Edits to a nanobody against a clostridial helix-turn-helix protein

The target is a helix-turn-helix domain-containing protein from Clostridia, possibly just one domain of it.

Target sequence: MYDDKAKIRDELIMTLTAELPVMRARLGMSQEVMASAIGVSRQTYSAIETRTKKMSWTMFMALIAVLDMNEATSVMLDQIPDFIQTIRQLTEKK

Starting nanobody: QVQLVESGGGLVQAEGSLRLSCLVSGDYDDSLSMGWYRQAPGKQREFVARISFSGNLFYADSVRGRFTISKDNSKKTLYLQMGSLQPEDTAVYYCRLIYDRDYWGQGTQVTVSS

The site is a helical surface where the target's acidic Asp68, Glu71 and Asp78 lie among nonpolar Ile64, Met69, Val75 and Ile84, polar Ser74 and Gln79, and basic Arg88. Numbering is sequential along each chain and follows no antibody scheme. Every structure and every effect on binding described here is computed rather than measured. Each mutant is made from and compared with the template, the best design so far.

With aspartate in place of Ser33 in CDR1, the nanobody is expected to be a much weaker binder. The serine hydrogen-bonds to the target's Asp78, whereas the mutant cannot be reliably placed on the target. Repulsion between neighbouring carboxylates is a likely cause.

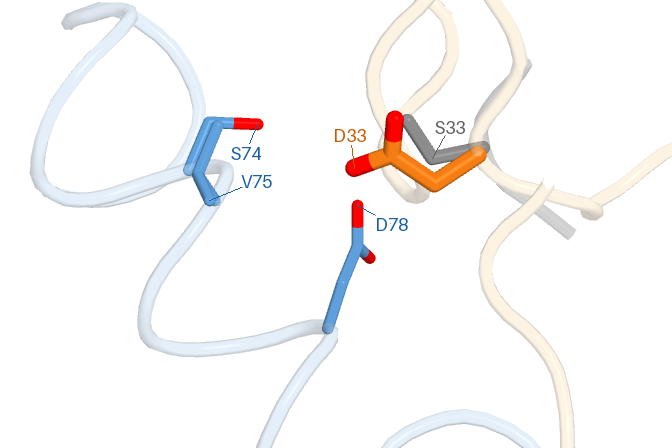
Aspartate (orange) in place of Ser33 (gray), overlaid on the template's pose, with target Ser74, Val75 and Asp78 (blue). These views use one predicted model apiece and draw its polar contacts as dashes; only those that persist from model to model count as bonds in the text.

Valine in place of Asn56 in CDR2 is expected to give a weaker binder. The asparagine hydrogen-bonds to both the side chain and the backbone of the target's Asp68. Valine's side chain can do neither, which may explain the loss, though the mutant's binding mode is uncertain.

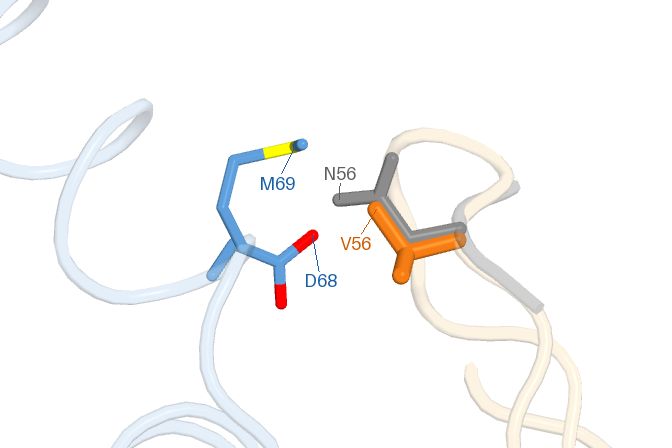
Valine in place of Asn56, with target Asp68 and Met69.

Leucine in place of Ser54, also in CDR2, is expected to make a much stronger binder. The serine hydrogen-bonds to the target's Asp68. Leucine bonds to that residue through its backbone while resting against target Ile64, Ala65 and Asp68, and the binder's Phe53 gains contact with target Ile87. Burying more nonpolar surface probably outweighs losing the hydroxyl. This mutant becomes the template.

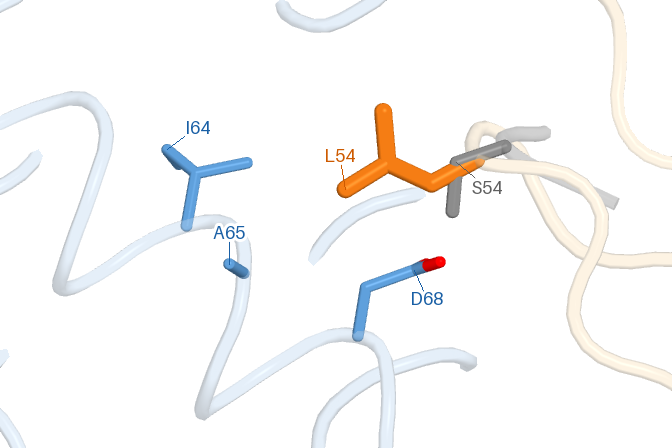
Leucine in place of Ser54, with target Ile64, Ala65 and Asp68.

The mutant with isoleucine in place of Phe58 in CDR2 is expected to be a stronger binder. Isoleucine keeps the ring's contacts with target Met69, Asn70 and Glu71 but not Ser74. The smaller side chain may let the surfaces settle differently: target Glu71 gains a hydrogen bond from framework Tyr37 and contact with the binder's Arg50, while the binder's Ile98 reaches target Gln79. In exchange, binder Asn56 loses its hold on Met69 and the Asp68 backbone, and binder Tyr99 leaves target Gln85. The edit is carried forward.

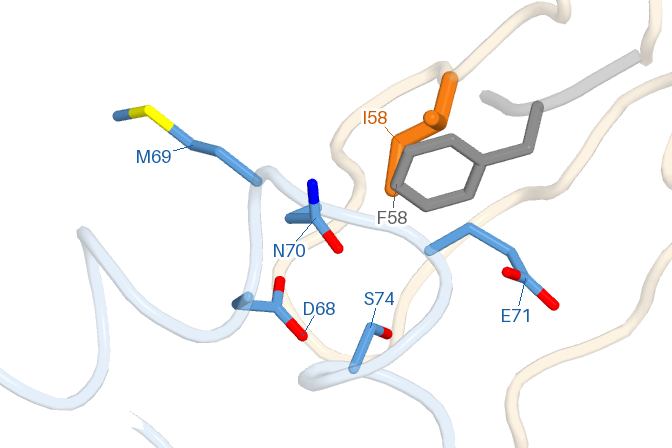
Isoleucine in place of Phe58, with target Asp68, Met69, Asn70, Glu71 and Ser74.

Tyrosine in place of Ile58 is expected to yield a much weaker binder. It adds hydrogen bonds to the target backbone at Asp68, Met69 and Asn70 and touches Ser74, but gives up isoleucine's packing against Met69. Framework Tyr37 and Phe47 also lose their interactions with target Glu71. The new bonds apparently do not repay what the bulky ring disturbs.

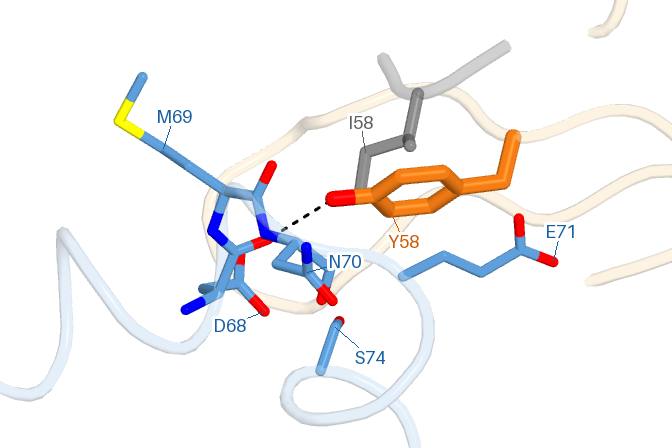
Tyrosine in place of Ile58, with target Asp68, Met69, Asn70, Glu71 and Ser74.

With histidine in place of Arg50 and tyrosine in place of Phe53, both in CDR2, a much weaker binder is expected. In the template, Arg50 forms a salt bridge with target Asp78 and hydrogen-bonds to Ser74, while Phe53 lies against target Asp68, Ile84, Ile87 and Arg88. No dependable complex emerges for the mutant. Histidine, shorter and mostly neutral, probably cannot maintain the salt bridge, but either edit could be responsible.

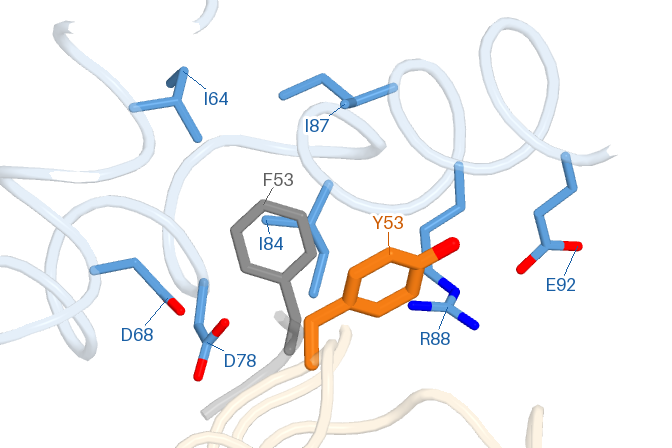
Tyrosine in place of Phe53, overlaid on the template's pose, with target residues including Asp68, Ile84, Ile87 and Arg88.

Tyrosine in place of Leu54 is expected to make a weaker binder. It keeps leucine's contacts with target Ile64 and Asp68, including the backbone hydrogen bond, and reaches Ala65, which leucine in this template does not. The contacts do not explain the decline.

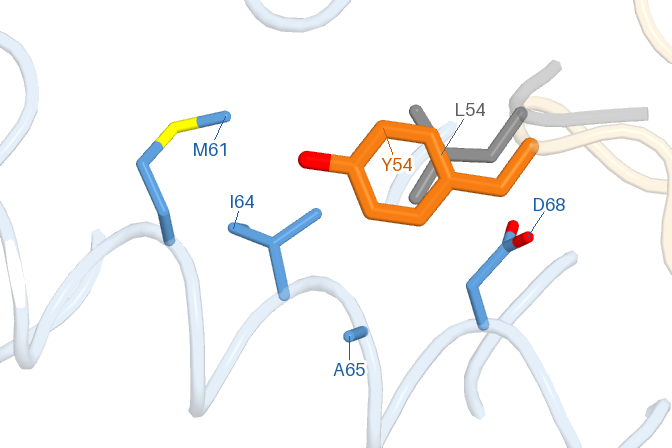
Tyrosine in place of Leu54, with target Met61, Ile64, Ala65 and Asp68.

The mutant carrying threonine in place of Ile58 is expected to be a weaker binder. Isoleucine sits against target Met69, Asn70 and Glu71, whereas threonine only grazes Met69 and Glu71. The binder's Arg50 also loses its hydrogen bond to the backbone of target Ser74. Threonine is branched like isoleucine but seems too small and polar to fill this space.

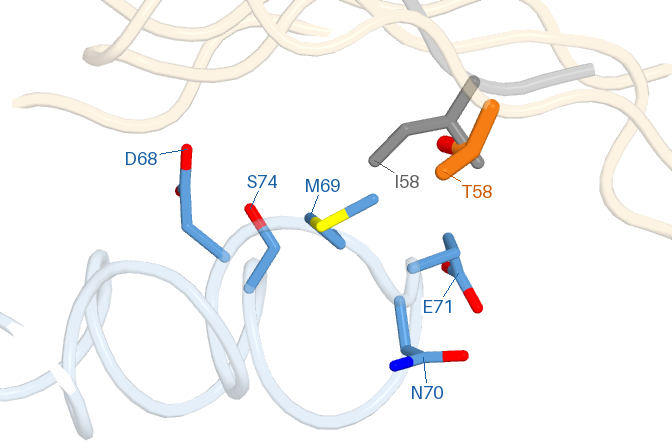
Threonine in place of Ile58, with target Asp68, Met69, Asn70, Glu71 and Ser74.

Tyrosine in place of Ser52, together with isoleucine in place of Phe53, is expected to give a much weaker binder. These CDR2 edits remove a small hydrogen-bond donor to target Asp68 and the ring that covers target Ile84 and Ile87. The mutant's position on the target is unresolved. Tyrosine may crowd Asp68, although its effect cannot be separated from isoleucine's.

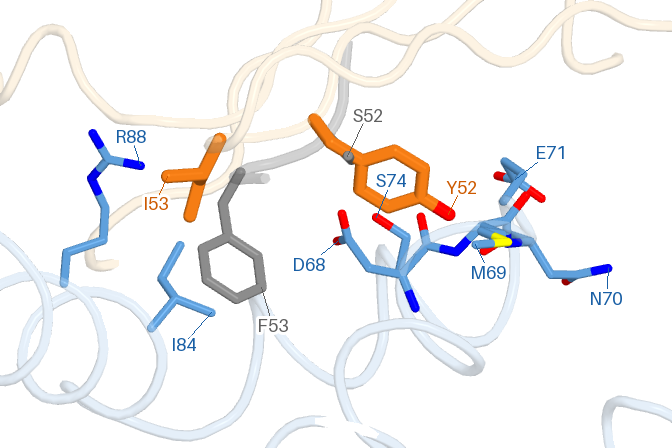
Tyrosine in place of Ser52 and isoleucine in place of Phe53, overlaid on the template's pose, with target residues including Asp68, Ser74, Ile84 and Arg88.

For tyrosine in place of Asp29 in CDR1 and glutamate in place of Leu54, the expectation is a much weaker binder. Asp29, salt-bridged to target Arg88 in the starting design, has no lasting contact in this template, and neither does the tyrosine. Glutamate keeps the backbone hydrogen bond to target Asp68 but loses leucine's contact with Ile64. Its negative charge beside Asp68 is a plausible cost, though neither edit is tested alone.

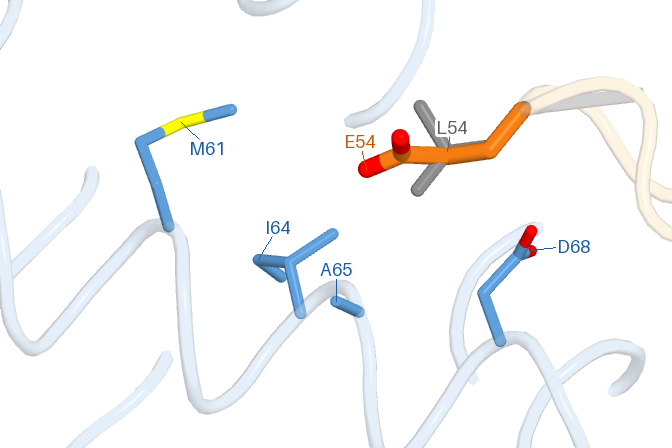
Glutamate in place of Leu54, with target Met61, Ile64, Ala65 and Asp68.

Threonine in place of Phe53 and isoleucine in place of Leu54 are expected to produce a much weaker binder. Threonine hydrogen-bonds to target Asp78 and, through its backbone, to Asp78 and Arg88, but of the ring's packing partners it keeps only Ile84. Position 54 shifts from target Ile64 to Ile84 and loses its backbone bond to Asp68. The shorter-reaching side chains may fill the site less well, with each edit's share unknown.

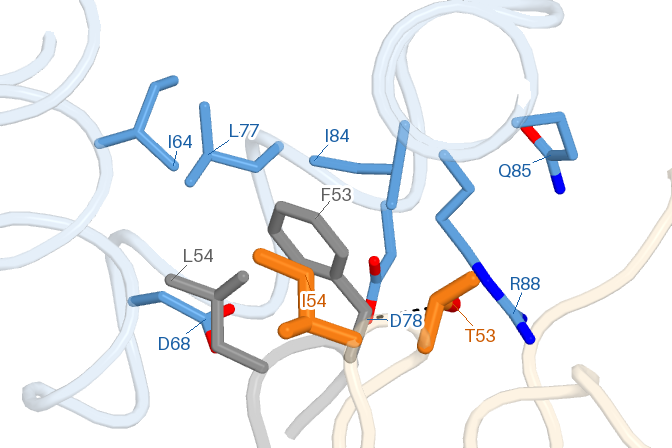
Threonine in place of Phe53 and isoleucine in place of Leu54, with target residues including Ile64, Asp68, Asp78, Ile84 and Arg88.

With lysine in place of Phe53 and valine in place of Ile98 in CDR3, the nanobody is expected to be a stronger binder. Lysine gives up the ring's contacts with target Asp68 and Ile87, lies along Asp78 and Ile84, and hydrogen-bonds to the Asp78 backbone. Its own backbone bonds to Asp78 and Arg88. Valine keeps contact with target Gln79 but not Asp78, and the binder's Leu54 moves from Ile64 to Ile84, losing its backbone bond to Asp68. Threonine at 53 makes similar backbone bonds, so lysine's length and positive charge may matter, but neither edit can be credited alone. Both enter the template.

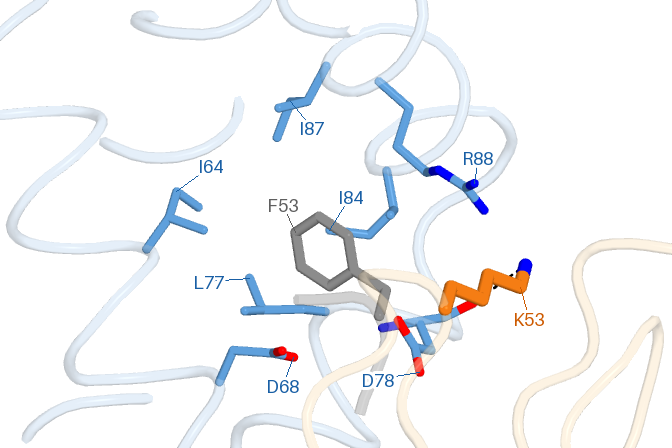
Lysine in place of Phe53, with target residues including Asp68, Asp78, Ile84, Ile87 and Arg88.

Alanine in place of Val98 is expected to give a weaker binder. Valine touches target Gln79, while alanine makes no persistent contact. A methyl group is probably too short to span the gap, and valine stays.

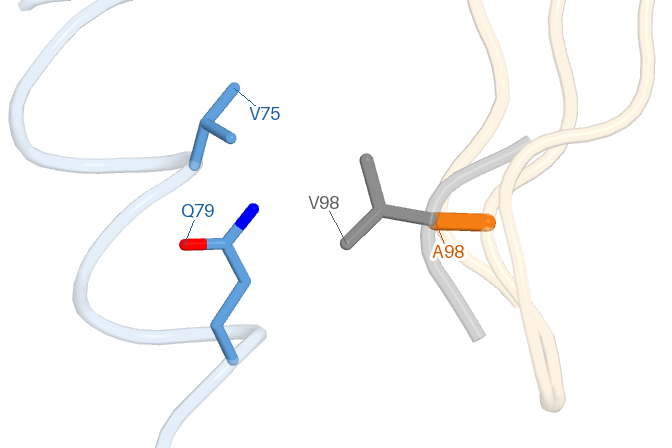
Alanine in place of Val98, with target Val75 and Gln79.

The mutant with tryptophan in place of Ser31 in CDR1 and isoleucine in place of Ser52 is expected to be a much weaker binder. Ser31 only brushes target Arg88, and Ser52 hydrogen-bonds to target Asp68. Without a trustworthy model of the new complex, added bulk at either position and the missing hydroxyl at 52 all remain possible causes.

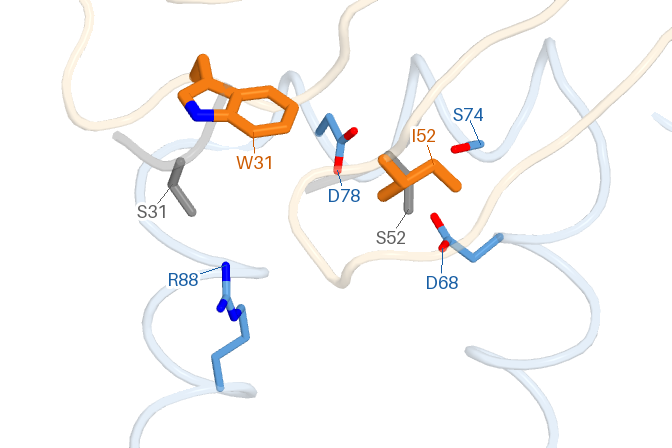
Tryptophan in place of Ser31 and isoleucine in place of Ser52, overlaid on the template's pose, with target Asp68, Ser74, Asp78 and Arg88.

Arginine in place of Ser52, paired with phenylalanine in place of Arg96 in CDR3, is expected to make a much weaker binder. In the template, Arg96 forms a salt bridge with target Glu71 and touches Val75. Phenylalanine cannot supply that charge, and arginine may be too long for serine's spot beside target Asp68 despite the opposite charges. The mutant has no clear binding mode to distinguish these explanations.

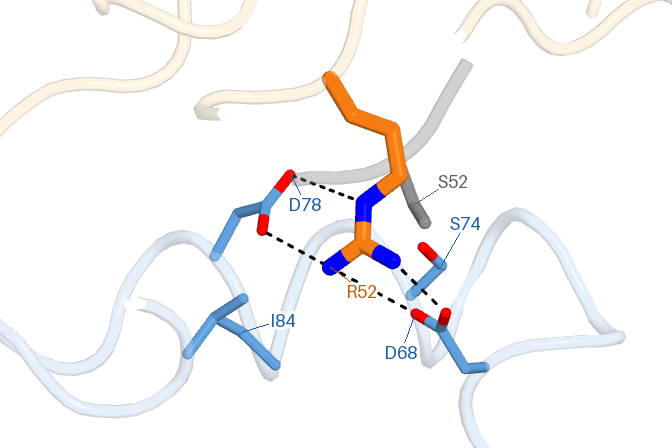
Arginine in place of Ser52, with target Asp68, Ser74, Asp78 and Ile84.

With arginine in place of Ser33 and phenylalanine in place of Leu54, a much weaker binder is expected. Ser33 fits against target Asp78 and hydrogen-bonds to it, while Leu54 rests on target Asp68, Ile84 and Arg88. Either larger side chain could overfill its space, but the mutant's placement is too uncertain to tell.

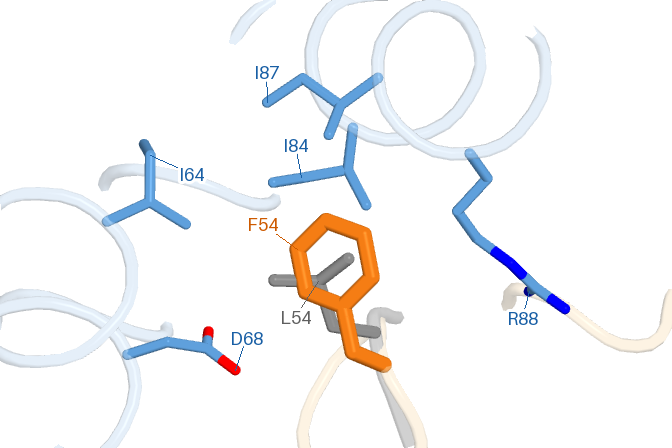
Phenylalanine in place of Leu54, overlaid on the template's pose, with target Ile64, Asp68, Ile84, Ile87 and Arg88.

The best design overall has lysine in place of Phe53, leucine in place of Ser54, isoleucine in place of Phe58 and valine in place of Ile98. It is expected to be a much stronger binder than the starting nanobody, and its interface is modelled with confidence.

Final nanobody: QVQLVESGGGLVQAEGSLRLSCLVSGDYDDSLSMGWYRQAPGKQREFVARISKLGNLIYADSVRGRFTISKDNSKKTLYLQMGSLQPEDTAVYYCRLVYDRDYWGQGTQVTVSS

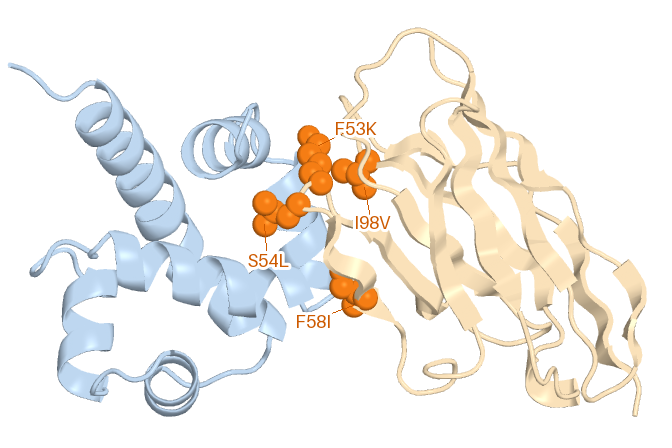
The final complex, with the target pale blue, the binder pale orange and the side chains that differ from the start as orange spheres.

The predictions favor a binder centred on CDR2 that meets the target's acidic residues with hydrogen-bond donors and well-placed positive charges. Target Asp78 pairs with the binder's Ser33, Arg50 and Lys53, target Asp68 with Ser52 and Asn56, and target Glu71 with Tyr37 and Arg96, supported by Phe47. Around these, medium-sized aliphatic side chains fare best: leucine at 54 against target Asp68, Ile84 and Arg88, isoleucine at 58 against Met69, and valine at 98 against Gln79.

The predictions disfavor an acid at binder position 33, valine at 56, tyrosine at 54, aromatic rings at 58, and shrinking 58 to threonine or 98 to alanine. Bulky residues at 33 or 52 and the loss of Arg50 or Arg96 also look costly, though that evidence comes only from paired edits. Extra hydrogen bonds do not ensure stronger predicted binding when the surrounding fit suffers.